# Side-chain replacements in a minibinder against a flavin reductase family protein

The target is a flavin reductase family protein from Bacillota.

Target sequence: MQIKVNYEDIFERLNGQLPKGVFLNTDFEGKYNTMTIGWALMGICWGQPVVCVAVRFSRYTYELLEQSGKFTLSIPKSGAMTKELSLCGSRSGRDVDKFELCGFKKSNIIDKCDLHIECEVVQKTAMNKDFIEKSIKSRYYRTDDYHMFYFGKITDCYYTKEG

Starting binder sequence: RNFEVRLFQGPGAAVIEVIFPNGSKVEIYILPADGDPESKVNVAVEVSGEEISDEMKEIEAFAEELDQQELTKEEVFDRLDEEFDFGLKALQ

Backbone model:
Amino acid sequence: MQIKVNYEDIFERLNGQLPKGVFLNTDFEGKYNTMTIGWALMGICWGQPVVCVAVRFSRYTYELLEQSGKFTLSIPKSGAMTKELSLCGSRSGRDVDKFELCGFKKSNIIDKCDLHIECEVVQKTAMNKDFIEKSIKSRYYRTDDYHMFYFGKITDCYYTKEG
Amino acid sequence: RNFEVRLFQGPGAAVIEVIFPNGSKVEIYILPADGDPESKVNVAVEVSGEEISDEMKEIEAFAEELDQQELTKEEVFDRLDEEFDFGLKALQ
Repeated sequence: MQIKVNYEDIFERLNGQLPKGVFLNTDFEGKYNTMTIGWALMGICWGQPVVCVAVRFSRYTYELLEQSGKFTLSIPKSGAMTKELSLCGSRSGRDVDKFELCGFKKSNIIDKCDLHIECEVVQKTAMNKDFIEKSIKSRYYRTDDYHMFYFGKITDCYYTKEG
Repeated sequence: RNFEVRLFQGPGAAVIEVIFPNGSKVEIYILPADGDPESKVNVAVEVSGEEISDEMKEIEAFAEELDQQELTKEEVFDRLDEEFDFGLKALQ
């Protein structure tokens, strides 16, 4: 059962949880993947609510997002799921089935999370390494593994009763 | 040493598996605490298996204490290598 909400009502949940991680999920042709992210933006662009997620080019999720054109964020309750967030941020879906590893039901959402934001990609832009402030580049991009930025319009935002 | 160590890591997150001969293990989970994977981390620990030795409990307790020390991922690796000789630097 989904309890629909407006994006304004959940901004604090997303923004407050991002420092500890949220799940970025992809679903394409029966393939499900998730990864932990800590970098996202939510706001208004093109006259509508948008989520922007950053995905490094080296990640399996990058390949899947290029195919799906859609993604979902699943937000754990505060203080929950440290094990799963660590596993999904350190293992690759190329190597292991993270849904099995973490005991998640195969889905476009993480069933142990109570809040979900479904998005459809409407714009993407590769990070331009020539415009990155020097200290940011030296701190986060020493291996030249830059991000693609995916801008997703919010198509659905809801609580689930798993909470 | 009488255990195998496996390291899995992303930019800020990591999982350390310490696997004993009977299949019992200590799993150490590392996750950024403040949105900056190059800064402090949270540390969580899980012990599993039918025979949980004093050595496994010692690792668990030491790792749990690191959670409260506002350490970077690299500092956590240094502390664990220093205390238990896990060889994490070599596995990176």

All structures and changes in binding described here are computed predictions, not measurements.

Trial 1. A33→P/D34→S gives a predicted loss relative to the starting binder. Both loop residues originally only graze the target near P19. Binder P33 now rests on target G21 and T36, and binder S34 forms a backbone hydrogen bond to target W39. However, binder G35 loses its backbone bond with target P19, which may offset the new contacts.

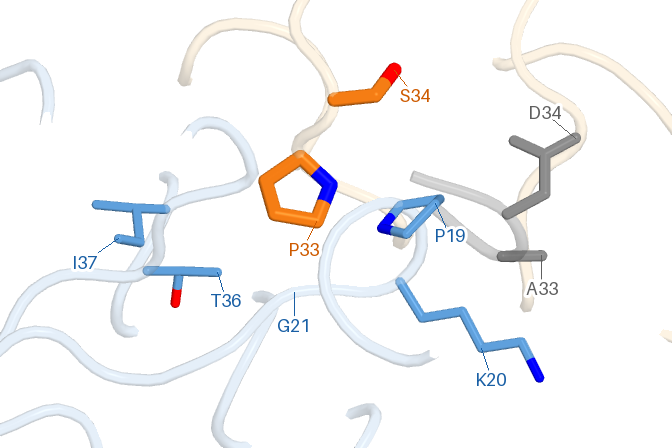
A33→P/D34→S near target P19, K20, G21 and T36, with old side chains in gray, new ones in orange and target residues in blue. Each close-up shows one of several predicted models, with close polar atoms joined by dashes; the text goes by what most predictions agree on, which may be fewer bonds.

Trial 2. A13→H/V15→W/D36→Y is expected to reduce affinity greatly, and no reliable bound structure emerges. In the starting binder, A13 lies against target G89, V15 against target S86 and L87, and D36 pairs with target R139 and hydrogen-bonds to Y140. Crowding by the rings and removal of the charge are both plausible causes.

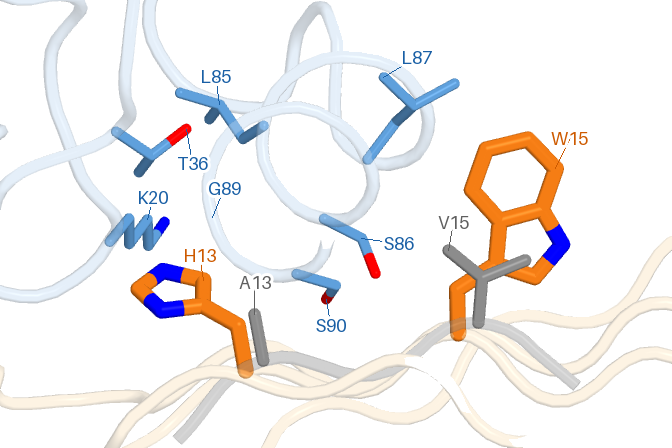
A13→H/V15→W beside target S86, L87, G89 and S90.

Trial 3. G10→A/D36→Y/E38→P produces a large predicted loss, again without a dependable binding mode. Binder G10 has little target contact, but D36 and E38 form salt bridges with target R139 and R142, respectively. Removing both acids probably leaves this basic patch without partners.

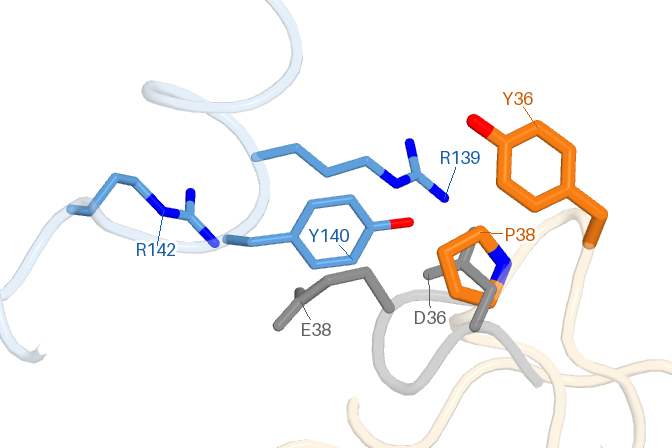
D36→Y/E38→P, overlaid on the earlier pose, with target R139, Y140 and R142.

Trial 4. P11→M/A13→G/E46→D is predicted to be harmful. Binder residue 11 leaves target R59 for T36 and I37, while D46 keeps the salt bridge to target K83. Without its methyl group, binder residue 13 no longer sits on target G89, and nearby V15 loses target S86 and L87. This looser strand packing may outweigh gains such as a salt bridge from binder E17 to target R91.

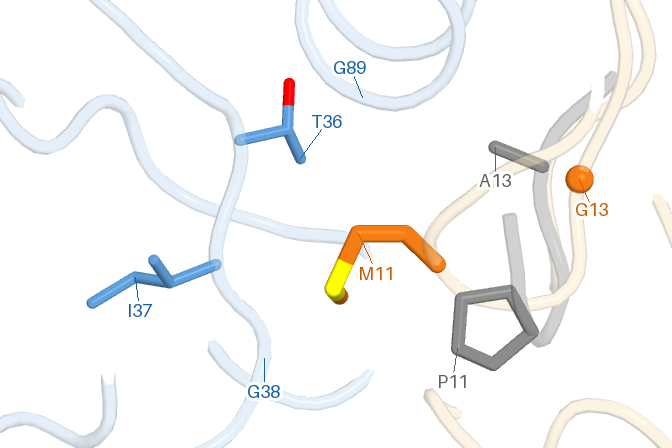
P11→M/A13→G near target T36, I37, G38 and G89.

Trial 5. A large predicted loss follows F8→L/G35→A, and the binder cannot be placed with confidence. Binder F8 had covered target S90 and R91, and G35 had bonded to the backbone of target P19. Leucine offers less flat surface, and alanine may restrict a loop shape that glycine allows, but the two effects cannot be separated.

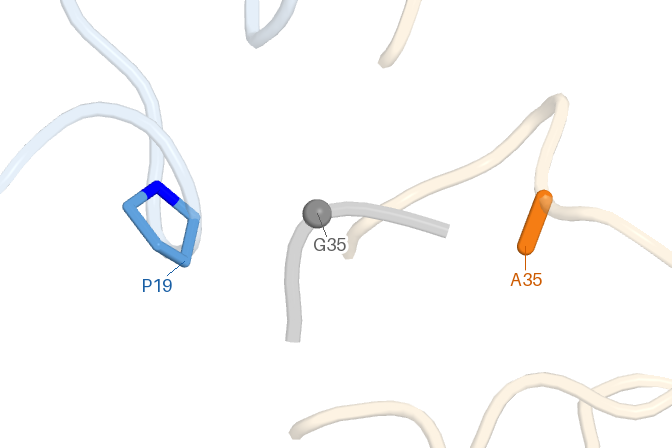
G35→A, overlaid on the earlier pose, beside target P19.

Trial 6. P11→D/D34→S/E38→D is expected to enhance affinity, and this variant becomes the current lead. Where proline merely lay against target R59, binder D11 forms salt bridges with both R56 and R59. Binder S34 gains a backbone bond with target P19, and the acid at binder position 38 switches its salt bridge from target R142 to R139. Charge pairing at position 11 is an appealing explanation, although it is not tested alone.

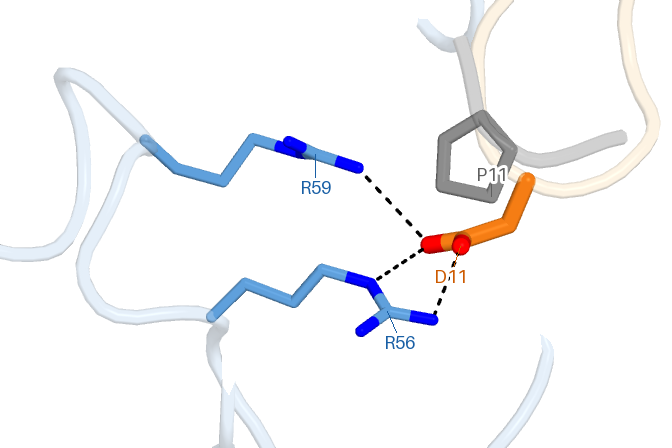
P11→D with target R56 and R59.

Trial 7. Against the current lead, L31→R/E46→K is predicted to be very harmful. Binder R31 keeps leucine's contacts with target T82 and L85 and adds hydrogen bonds to T82 and the K20 backbone. Binder K46, however, loses the salt bridge to target K83. Both replacements bring positive charge toward target lysines, a likely cost that extra hydrogen bonds do not repay.

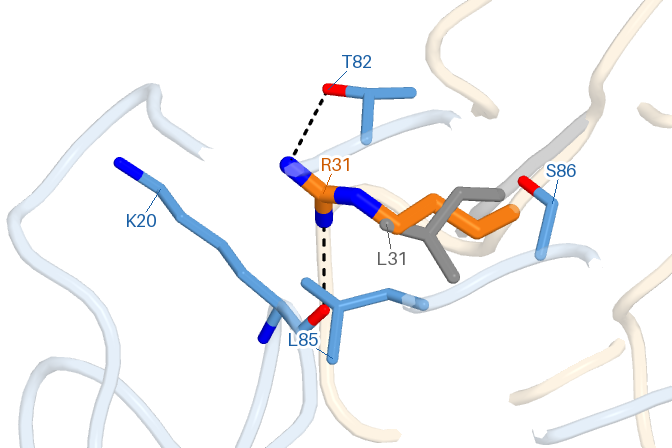
L31→R among target K20, T82, L85 and S86.

Trial 8. A14→K/A33→L leads to a large predicted loss and no trustworthy complex. The binder's two alanines only brush the target, A14 at S86 and S90, and A33 at P19 and K20. Such light contact need not mean there is room for longer side chains.

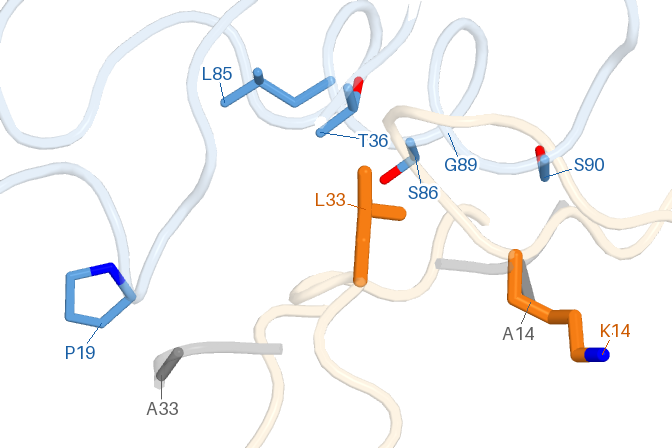
A14→K/A33→L, overlaid on the earlier pose, near target P19, T36, S86 and S90.

Trial 9. P32→D/A33→P/N42→S yields a predicted gain and is carried into the current lead. Binder P33 settles against target P19, K20 and G21, and binder S34 bonds through the backbone to target W39. Binder D32 makes no lasting contact, and S42 only skims target T82. The P33/S34 pair also occurs in trial 1, where it accompanies a predicted loss, so its value seems to depend on the surrounding residues.

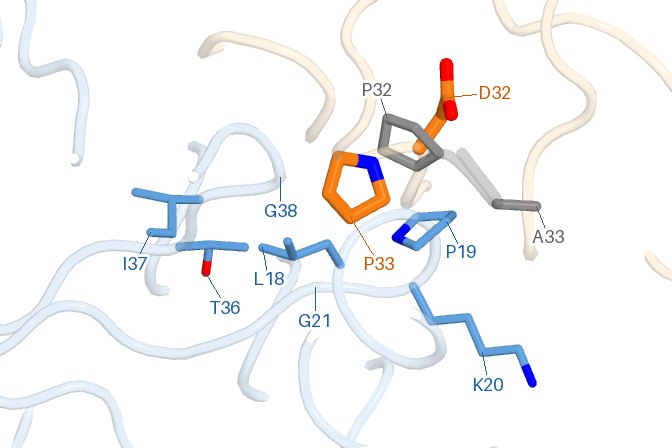
P32→D/A33→P near target P19, K20 and G21.

Trial 10. G10→R/Y29→Q/I30→L is expected to reduce affinity sharply, leaving no credible bound arrangement. In the current lead, Y29 spans target K83, S86 and L87, and the I30 backbone bonds to target S86. Losing the ring may weaken this patch, while arginine at binder position 10 adds bulk and positive charge to an already basic region.

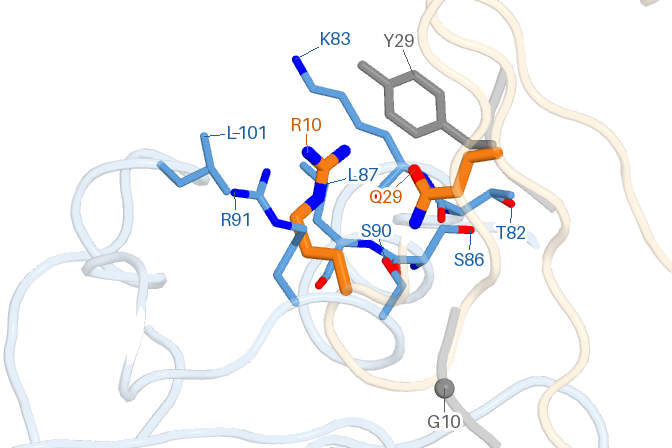
G10→R/Y29→Q, overlaid on the earlier pose, near target K83, S86, L87 and R91.

Trial 11. A predicted gain accompanies V15→T/K73→R, and both replacements join the current lead. Valine had rested on target S86 and L87; the similarly sized binder T15 uses its hydroxyl to bond with target S86 and S90. Binder A14 also gains a backbone bond to target S86. Because binder residue 73 has no consistent target contact in either form, threonine is the likelier contributor.

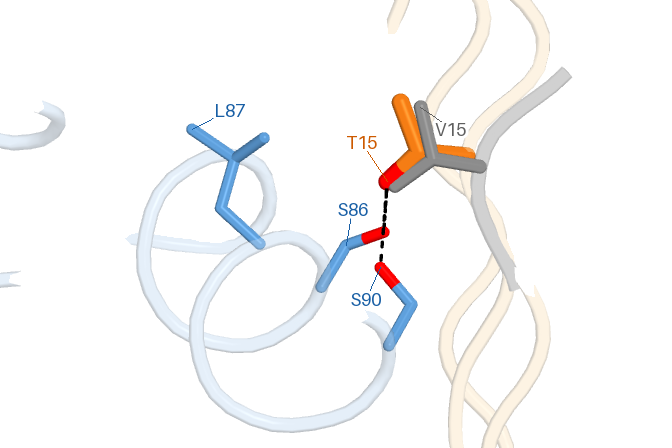
V15→T with target S86, L87 and S90.

Trial 12. A13→Q/T15→F/S34→Y is predicted to be very harmful. Binder Q13 reaches target T36 and binder Y34 adds contact with target P19. Binder F15 lies on target L87 but gives up both serine hydrogen bonds, and binder P33 loses its hold on target P19, K20 and G21. The larger side chains appear to disturb a close fit.

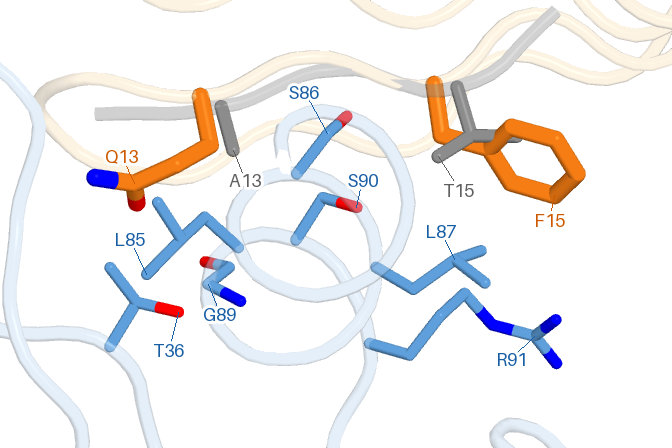
A13→Q/T15→F near target T36, S86, L87, G89 and S90.

Trial 13. A13→F/D36→W/P37→V brings a large predicted loss. Binder F13 extends alanine's contacts to target T36 and L85. Binder W36 loses the salt bridge to target R139 and the hydrogen bond to Y140, while binder V37 withdraws from R139 and D38 no longer pairs with it. As in trials 2 and 3, an aromatic residue seems a poor substitute for the acid at position 36.

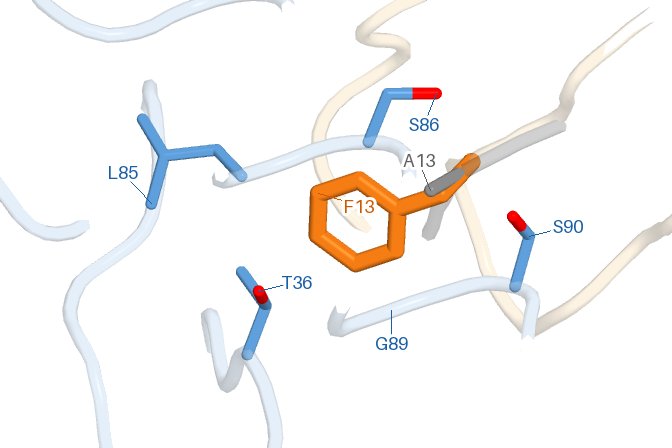
A13→F among target T36, L85, S86 and G89.

Trial 14. Q9→I/A14→S/P37→K is expected to reduce affinity. Binder residue 9 remains at the fringe of target S90, but S14 and T15 both lose their bonds to target S86. Binder K37 puts a positive charge beside target R139, where proline had made contact. Either the repulsion or the lost bonds could be responsible.

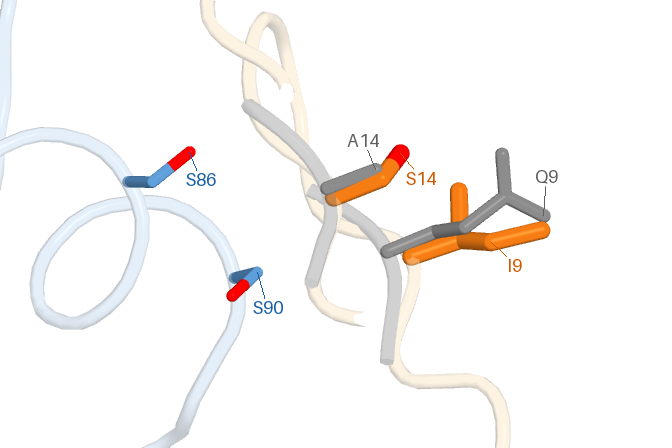
Q9→I/A14→S near target S86 and S90.

Trial 15. The result of G10→S/Y29→D/S42→V is a predicted loss. Binder S10 adds hydrogen bonds to target R59 and the G89 backbone, and binder V42 meets target T82. Binder D29 still touches target K83 and S86, but forms no salt bridge and misses L87, while binder D11 sits less closely on target R56. Reduced coverage at position 29 may matter more than the additions.

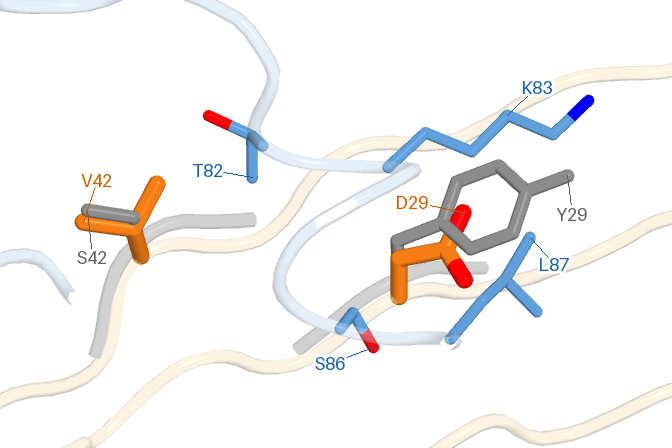
Y29→D/S42→V near target T82, K83, S86 and L87.

Trial 16. D11→S/Y29→L is predicted to be harmful. Binder S11 hydrogen-bonds to target R56 and R59 but cannot balance their charge. Binder L29 touches the same target residues as tyrosine, though binder T15 loses its bond to target S86 and binder A44 its contact with target T82. The missing salt bridges and the smaller side chain at position 29 may both contribute.

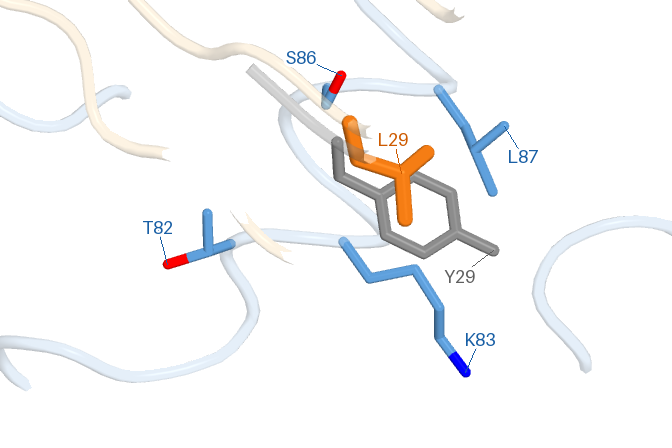
Y29→L beside target T82, K83, S86 and L87.

The best design is the trial 11 variant, which carries P11→D/V15→T/P32→D/A33→P/D34→S/E38→D/N42→S/K73→R. It has a confidently modelled interface and a large predicted gain over the starting binder.

Final binder sequence: RNFEVRLFQGDGAATIEVIFPNGSKVEIYILDPSGDPDSKVSVAVEVSGEEISDEMKEIEAFAEELDQQELTREEVFDRLDEEFDFGLKALQ

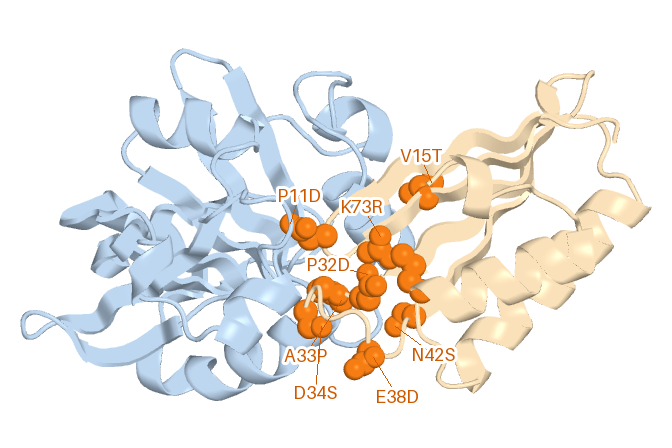
The final complex, with the target in pale blue, the binder in pale orange and side chains that differ from the start as orange spheres.

The predictions favor acidic residues facing the target's basic sites, though every trial combines replacements and individual preferences remain inferences. Binder D11 pairs with target R56 and R59, binder D36 and D38 with target R139, and binder E46 with target K83. Along the target helix from T82 to S90, they favor small side chains at binder positions 13 to 15: two alanines and a hydrogen-bonding threonine. Larger aromatic or nonpolar residues at F8, Y29 and L31 flank this strand, and the backbones of binder A14 and I30 bond to target S86. In the binder loop, P33 fits against target P19 to G21, with S34 bonding to target W39.

The predictions disfavor added positive charge near the target's arginines and lysines, loss of the acids at binder positions 11, 36, 38 and 46, bulk at positions 13 to 15, and smaller residues in place of Y29. Every variant that alters binder G10, like the one that alters G35, also shows a predicted loss. New contacts do not reliably help when they come at the expense of existing charge pairs and hydrogen bonds.